Mutating an antibody Fv against a bacterial anti-sigma factor antagonist

The target is a bacterial anti-sigma factor antagonist, possibly a single domain of it: MEMTISKERQTTIFTLKGRLDSNTAPQFEKQLHDFLVAPSSHLVFDFDDLEYISSAGLRIILNTAKAYNSSPYRFVACAMQEHVQEVFEISGFDSFITIHRSVDESLAALNEE

The starting Fv, numbered sequentially along each chain (H: marks heavy, L: light, and unprefixed residues are the target's): VH: QVQLVQSGAEVKKPGSSVKVSCKASGYTFTTKVMHWVRQAPGQGLEWMGWIYPKSGYTQYNEKFKGRVTITADKSTSTAYMELSSLRSEDTAVYYCARAYDGSFYWGQGTTVTVSS VL: DIQMTQSPSSLSASVGDRVTITCKASQNDGIFHAWYQQKPGKAPKSLISSILGLASGVPSRFSGSGSGTDFTLTISSLQPEDFATYFCQQQYLDISTFGQGTKVEIK

Structure prediction before any mutation:
């Protein structure tokens, strides 16, 4: 799995590529750690190039949502491929995580406030 | 308004099959998992399985695997549960339930009585 | 397999009593948890979920707490309409498990 972090207008964007599974989840958790302990901006996960997510990946997404829910900042996801979005729907994650079509749509929604 | 309306009560003989329907309205049927749960008289809730209507993907409780079939008709927003090789122990109220928001929204239940 | 054990299986209480029901999961998964109320002849009704808290229309005398494997439903001042059976539920991703139920009866 490859990951890129960028910032735009007080929003941090994690761009995820490849697979988020039990083999790649530990490295992702390490890079995410400081953002979850002390959220300092809105957070977007860009799933455009993420091809697979496992239960290990979903647990990280849950922990991210929990951390941001107790902060003044928002966490959203975007650009999911259909099969990844189906995993979220089957697991019920779409009920508490907002999923936008694109990074641009996410930034627009986050900056209305 | 979310509604789950189930088919009416049924009386069945041992060895036969029953097919219970659950018509959904008030939400996007295809993208929400539909569960089936039963409750024997005076007993607790027993999870049977689920369907994801968009793709027809299913999962079953191992206890019922081989006897239960869960299906969905996207055009009518209706889920079905069919239980075969019925026994008297299958006498129960059968519920459909939509999973969303970390909890279930329940249908009214369908009483199935299996007696000789 | 995750097993859910409720305690007690039944209890007798008077109107105005504080009632506490506990639920213990066999594994510490911490995904989704919920509590349901069921009256005779009726479908279960959602009371509390770990995601949303109190369900719409549920009185504030109901509260839920807990983490890890231990979860508690509390009714702070029991009312006549609260005599019912209560179930806990855990969802681990797409698999659901219910506790065996706790019947709350009038003393």

Nothing here has been assayed, so all structures and effects on binding are model predictions.

The first variant puts H:T31K into CDR-H1 of the starting template, and computed binding goes down sharply. H:Thr31 rests against Glu89, whereas the lysine only grazes Glu89 and Asp94, forming no salt bridge. H:Tyr100 also loses Ser95. The short threonine probably fits better, despite the acids nearby.

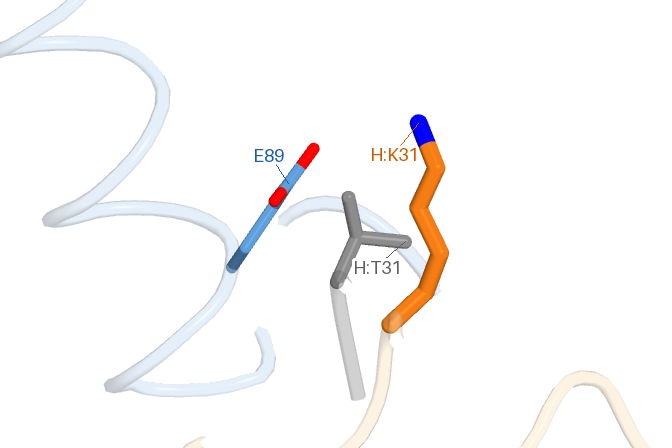
H:T31K beside Glu89, with the old side chain in gray, the new one in orange and target residues in blue. The close-ups each come from a single predicted structure, whose polar contacts are dashed; the description keeps to bonds found in a majority of the models.

H:Y52R, in CDR-H2, is expected to reduce affinity. The tyrosine lies against Glu86, Glu89 and Ile90 and hydrogen-bonds to Glu89. Arginine keeps Glu86 and forms salt bridges with Glu82 and Glu89, but leaves Ile90. The pose shifts, trading away contacts with Arg59 and Phe96 for others. Charge pairing seems a poor substitute for the ring's fit.

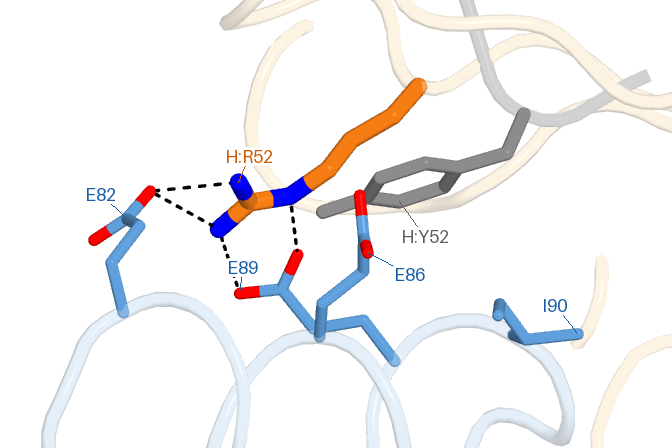
H:Y52R with Glu82, Glu86, Glu89 and Ile90.

With L:D29E in CDR-L1, computed binding stays about level, so the template stands. Both residues hydrogen-bond to Arg59 through the backbone, which may be why a longer side chain matters little.

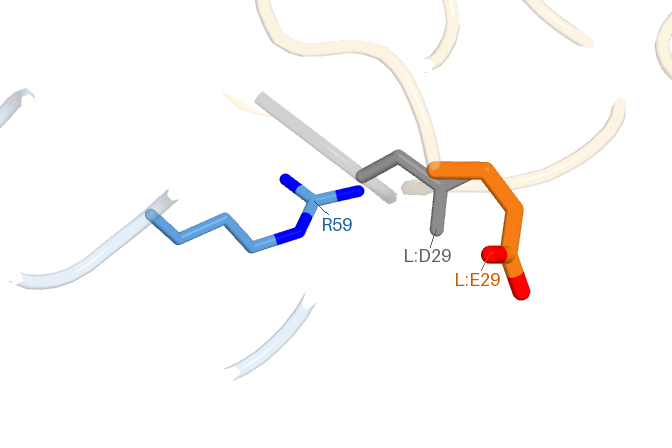
L:D29E near Arg59, with the old binder overlaid on the new pose.

The CDR-L3 mutation L:L93G is predicted to be very harmful. L:Leu93 sits against Ser55 and Leu58, and with glycine the model cannot place the Fv reliably. Lost hydrophobic bulk and a floppier loop are both plausible causes.

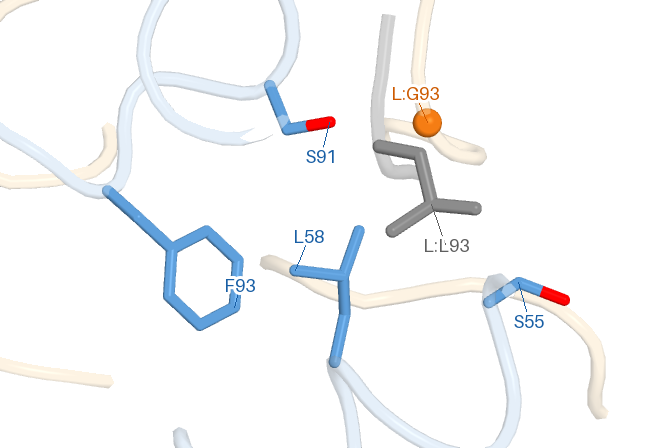
L:L93G with Ser55, Leu58, Ser91 and Phe93.

Combining H:T31S with H:K54R, in CDR-H2, gives a variant that scores below the template. Serine lacks threonine's methyl group and only brushes Glu89, while arginine pairs with Glu89 instead of the lysine's partner, Glu82. H:Tyr100 again loses Ser95. Either mutation could be responsible.

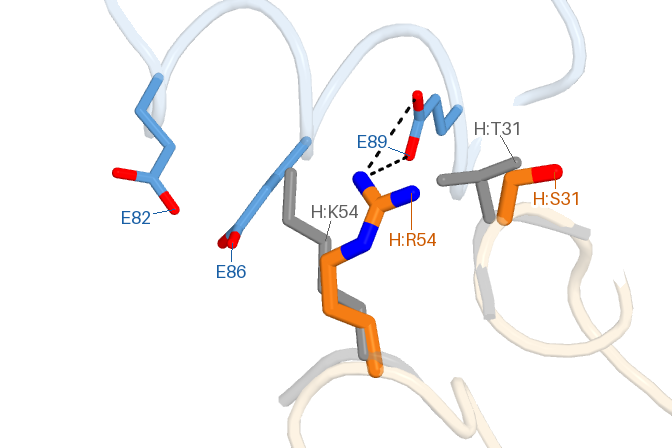
H:K54R and H:T31S with Glu82, Glu86 and Glu89.

L:Y92G, in CDR-L3, is predicted to be harmless but no improvement, and is not kept. The tyrosine only skims Arg59, and glycine has no stable partner. L:Asp29 loses its hydrogen bond to Arg59, perhaps offset by L:Ile31 reaching Leu58 and L:Phe32 reaching Leu62.

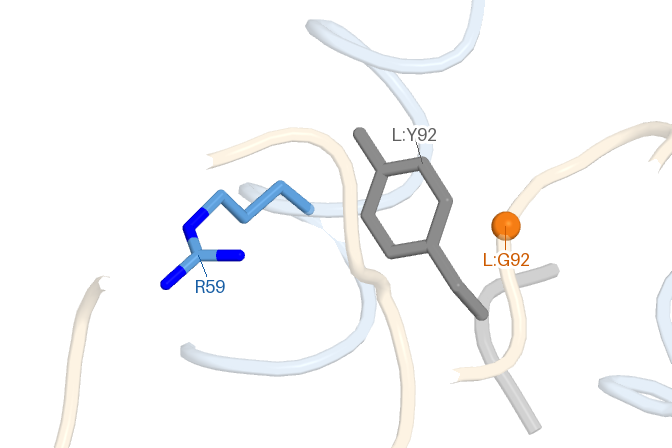
L:Y92G near Arg59.

Next is L:F32L in CDR-L1, which is expected to enhance affinity and becomes the template. The phenylalanine touches Phe93 and Phe96, while leucine keeps just Phe96. Although H:Tyr100 lets go of Ser95, the backbones of H:Asp101 and H:Gly102 now hydrogen-bond to it, and L:Ile51 reaches Ala65. A smaller hydrophobe may let the neighboring loops settle more snugly.

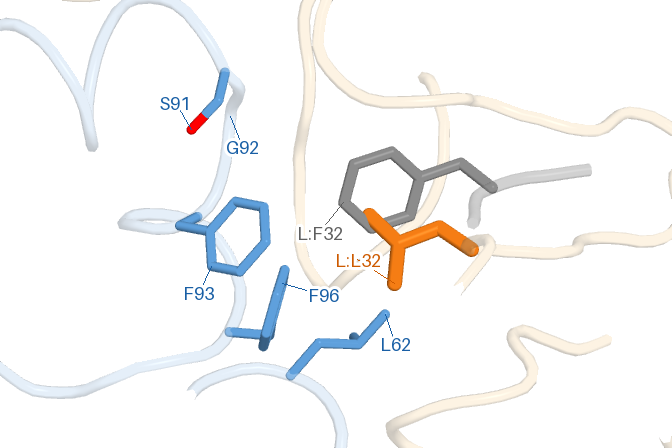
L:F32L with Leu62, Ser91, Gly92, Phe93 and Phe96.

On this template, H:Y52A plus L:G30T, in CDR-L1, is predicted to destabilize the complex. Alanine gives up the tyrosine's packing and hydrogen bond, leaving a faint contact with Glu86. H:Tyr57 picks up Glu86, but the contacts from H:Thr31 to Glu89 and H:Lys54 to Glu86 disappear. L:Thr30 is as marginal against Arg59 as the glycine. The missing ring is the likelier cause, though it is not tested alone.

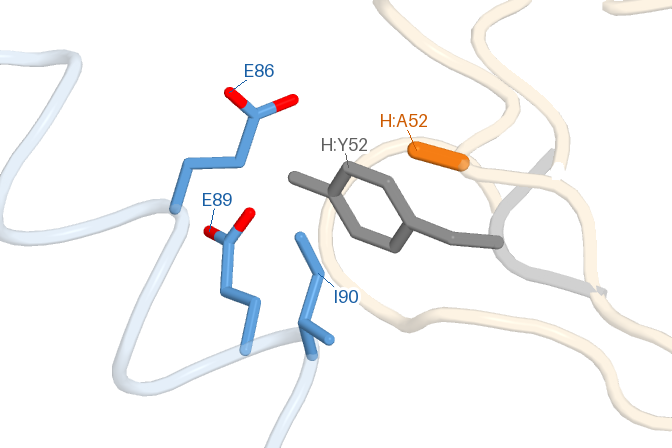
H:Y52A with Glu86, Glu89 and Ile90.

H:Y52H together with H:D101R, in CDR-H3, scores about the same as the template, which is retained. Histidine still lies against Glu86 and Ile90 and hydrogen-bonds to Glu89, suggesting that another polar ring can serve here. H:Arg101 preserves the backbone-to-backbone bond with Ser95 despite the reversed charge. H:Lys54 switches from Glu82 and Glu86 to Glu89.

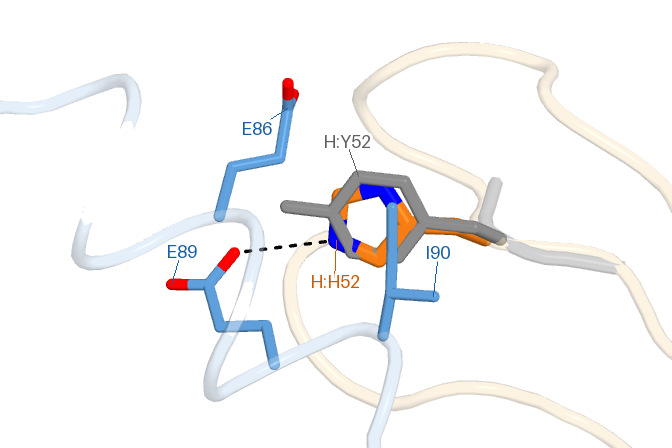
H:Y52H with Glu86, Glu89 and Ile90.

When H:A99M in CDR-H3 is paired with L:I31L in CDR-L1, computed binding goes up, and both are carried forward. The alanine hardly reaches Ser95, but the longer methionine settles against Gly92, where the lack of a side chain presumably leaves room. L:Ile31 only skirts Arg59, Leu62 and Lys66, whereas leucine, branching farther out, fits against Arg59 and Phe93. L:Leu52 loses Phe96. Both mutations firm up loose contacts, so the credit cannot be divided.

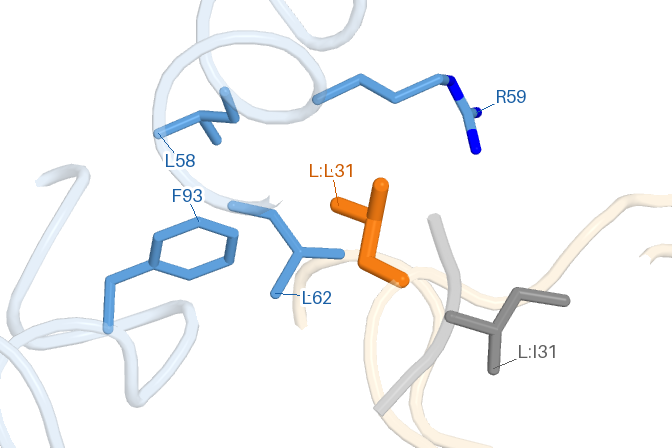
L:I31L with Leu58, Arg59, Leu62 and Phe93.

L:L93F leaves expected affinity essentially unchanged and is not adopted. Leucine contacts Ser55 in this template, and phenylalanine leans toward Leu58 and Val87 instead. That looks like an even trade for a larger hydrophobe.

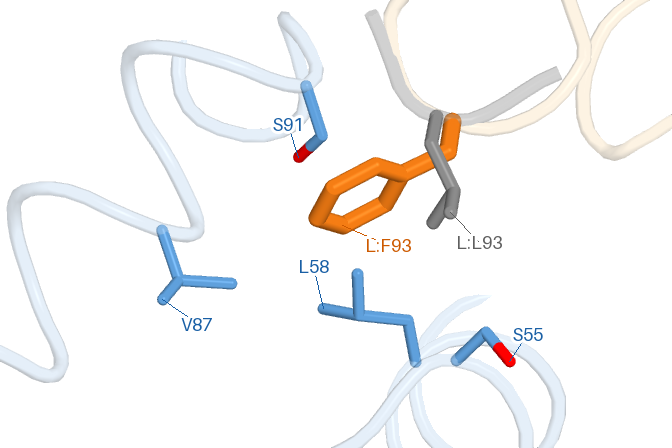
L:L93F with Ser55, Leu58, Val87 and Ser91.

The variant with H:G102R in CDR-H3 and L:L93N scores far below the template. Arginine loses the glycine's backbone hydrogen bond to Ser95 and finds no lasting partner. H:Asp101 also loses Ser95, and H:Met99 loses Gly92. The polar asparagine, meanwhile, retains little of leucine's contact with Ser55. A disturbed CDR-H3, the lost hydrophobe or both could explain the drop.

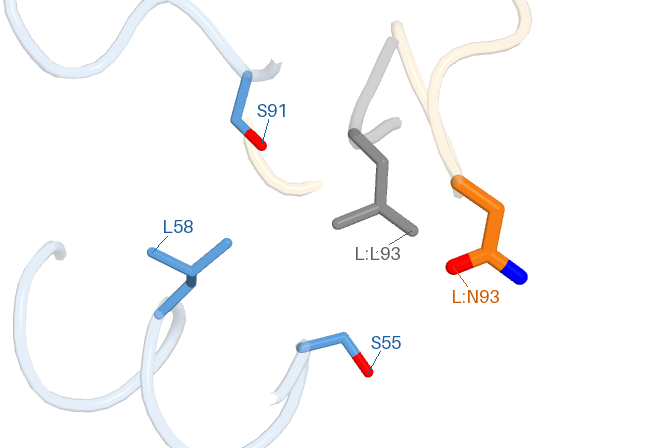
L:L93N with Ser55, Leu58 and Ser91.

In CDR-L2, L:I51V is predicted to stabilize the complex and joins the template. Isoleucine touches Ala65, Lys66 and Phe96, with a backbone hydrogen bond to Asn69. Valine drops Ala65 and that bond, keeps Lys66 and Phe96, and adds Leu62. L:Leu32 reaches Phe93 and L:Leu52 regains Phe96, so trimming one carbon may help the whole hydrophobic cluster fit.

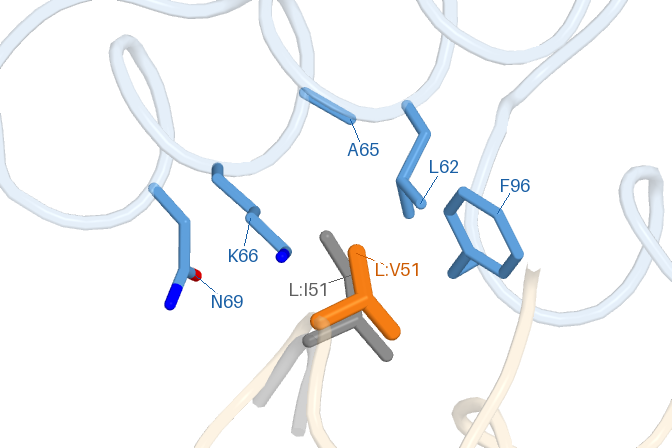
L:I51V with Leu62, Ala65, Lys66, Asn69 and Phe96.

Tried on the updated template, L:L93F is predicted to be neutral, and leucine stays. The ring exchanges Ser55 for Leu58, Val87 and now Ser91. Touching more of the target does not necessarily improve the prediction.

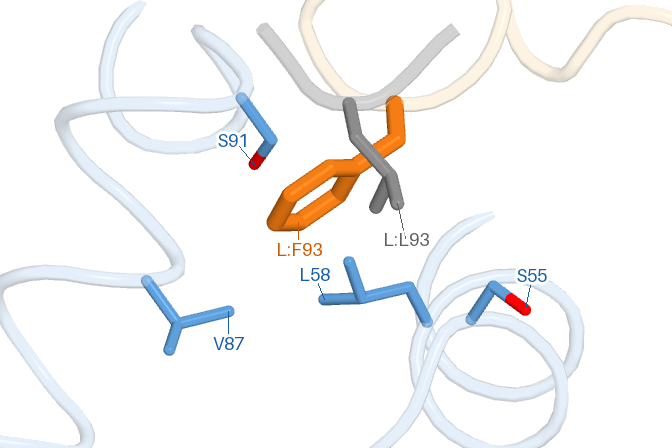
L:L93F with Ser55, Leu58, Val87 and Ser91.

Computed binding goes down with L:L52A, also in CDR-L2. Leucine lies against Asn69 and Phe96, while alanine scarcely reaches Asn69 and misses Phe96. H:Met99 gains Ser95 and L:Gln91 hydrogen-bonds to the Ser91 backbone, but these apparently cannot replace the lost packing.

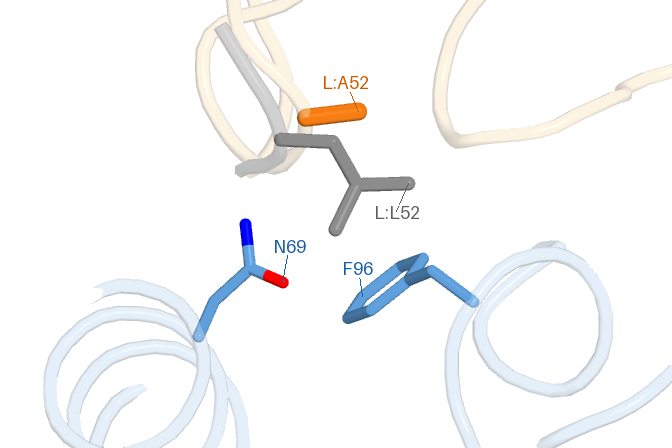
L:L52A with Asn69 and Phe96.

H:S55R, in CDR-H2, is predicted to be helpful and is kept. The serine has no consistent contact, whereas arginine lies along Glu86 and forms a salt bridge with it. The charge probably pays off because it comes from an idle position, leaving H:Tyr52 in place.

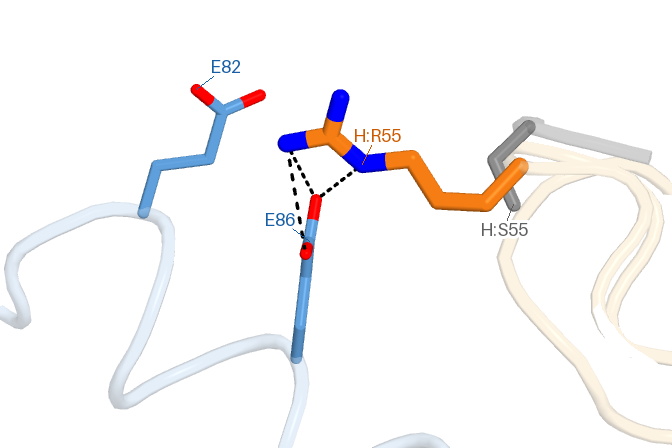
H:S55R with Glu82 and Glu86.

That variant is the best overall, carrying H:S55R, H:A99M, L:I31L, L:L32 in place of the original phenylalanine (L:F32L) and L:I51V. It scores far above the start, with a confidently modelled interface: VH: QVQLVQSGAEVKKPGSSVKVSCKASGYTFTTKVMHWVRQAPGQGLEWMGWIYPKRGYTQYNEKFKGRVTITADKSTSTAYMELSSLRSEDTAVYYCARMYDGSFYWGQGTTVTVSS VL: DIQMTQSPSSLSASVGDRVTITCKASQNDGLLHAWYQQKPGKAPKSLISSVLGLASGVPSRFSGSGSGTDFTLTISSLQPEDFATYFCQQQYLDISTFGQGTKVEIK

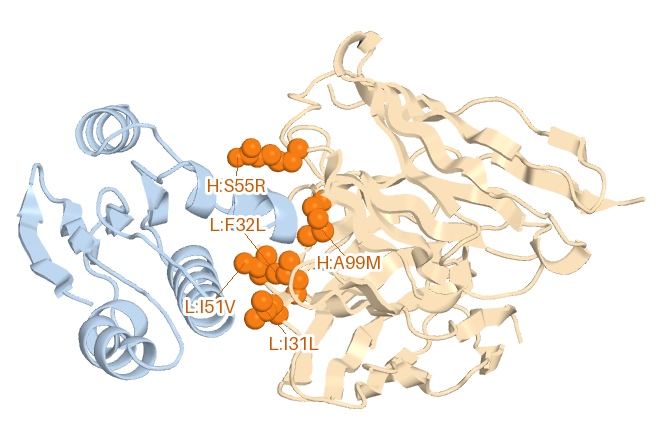
The final complex, with the target in pale blue, the binder in pale orange and side chains that differ from the start as orange spheres.

For this target, the predictions favor modest aliphatic side chains against the helical surface formed by Leu62, Phe93 and Phe96: L:Leu31, L:Leu32, L:Val51 and L:Leu52. Fit seems to matter more than size, though alanine at L:52 looks too small. Near Ser55 and Leu58, L:93 does best with a sizable hydrophobe, either leucine or phenylalanine. L:Tyr92 ends up hydrogen-bonded to Ser55, but appears dispensable in the starting design.

Along the acidic helix, the predictions favor H:Thr31 against Glu89 and a hydrogen-bonding ring at H:52, with H:Val33 and H:Trp50 covering Ile90. Positive charge comes from H:Lys54 and H:Arg55, facing Glu82 and Glu86, and from H:Lys32, paired with Asp94. In CDR-H3, H:Met99 meets Gly92 while the backbones of H:Asp101 and H:Gly102 hold Ser95.

The predictions argue against lysine at H:31, arginine at H:52 and glycine at L:93. With evidence only from paired mutations, they also caution against serine at H:31, alanine at H:52, arginine at H:54 or H:102, and asparagine at L:93.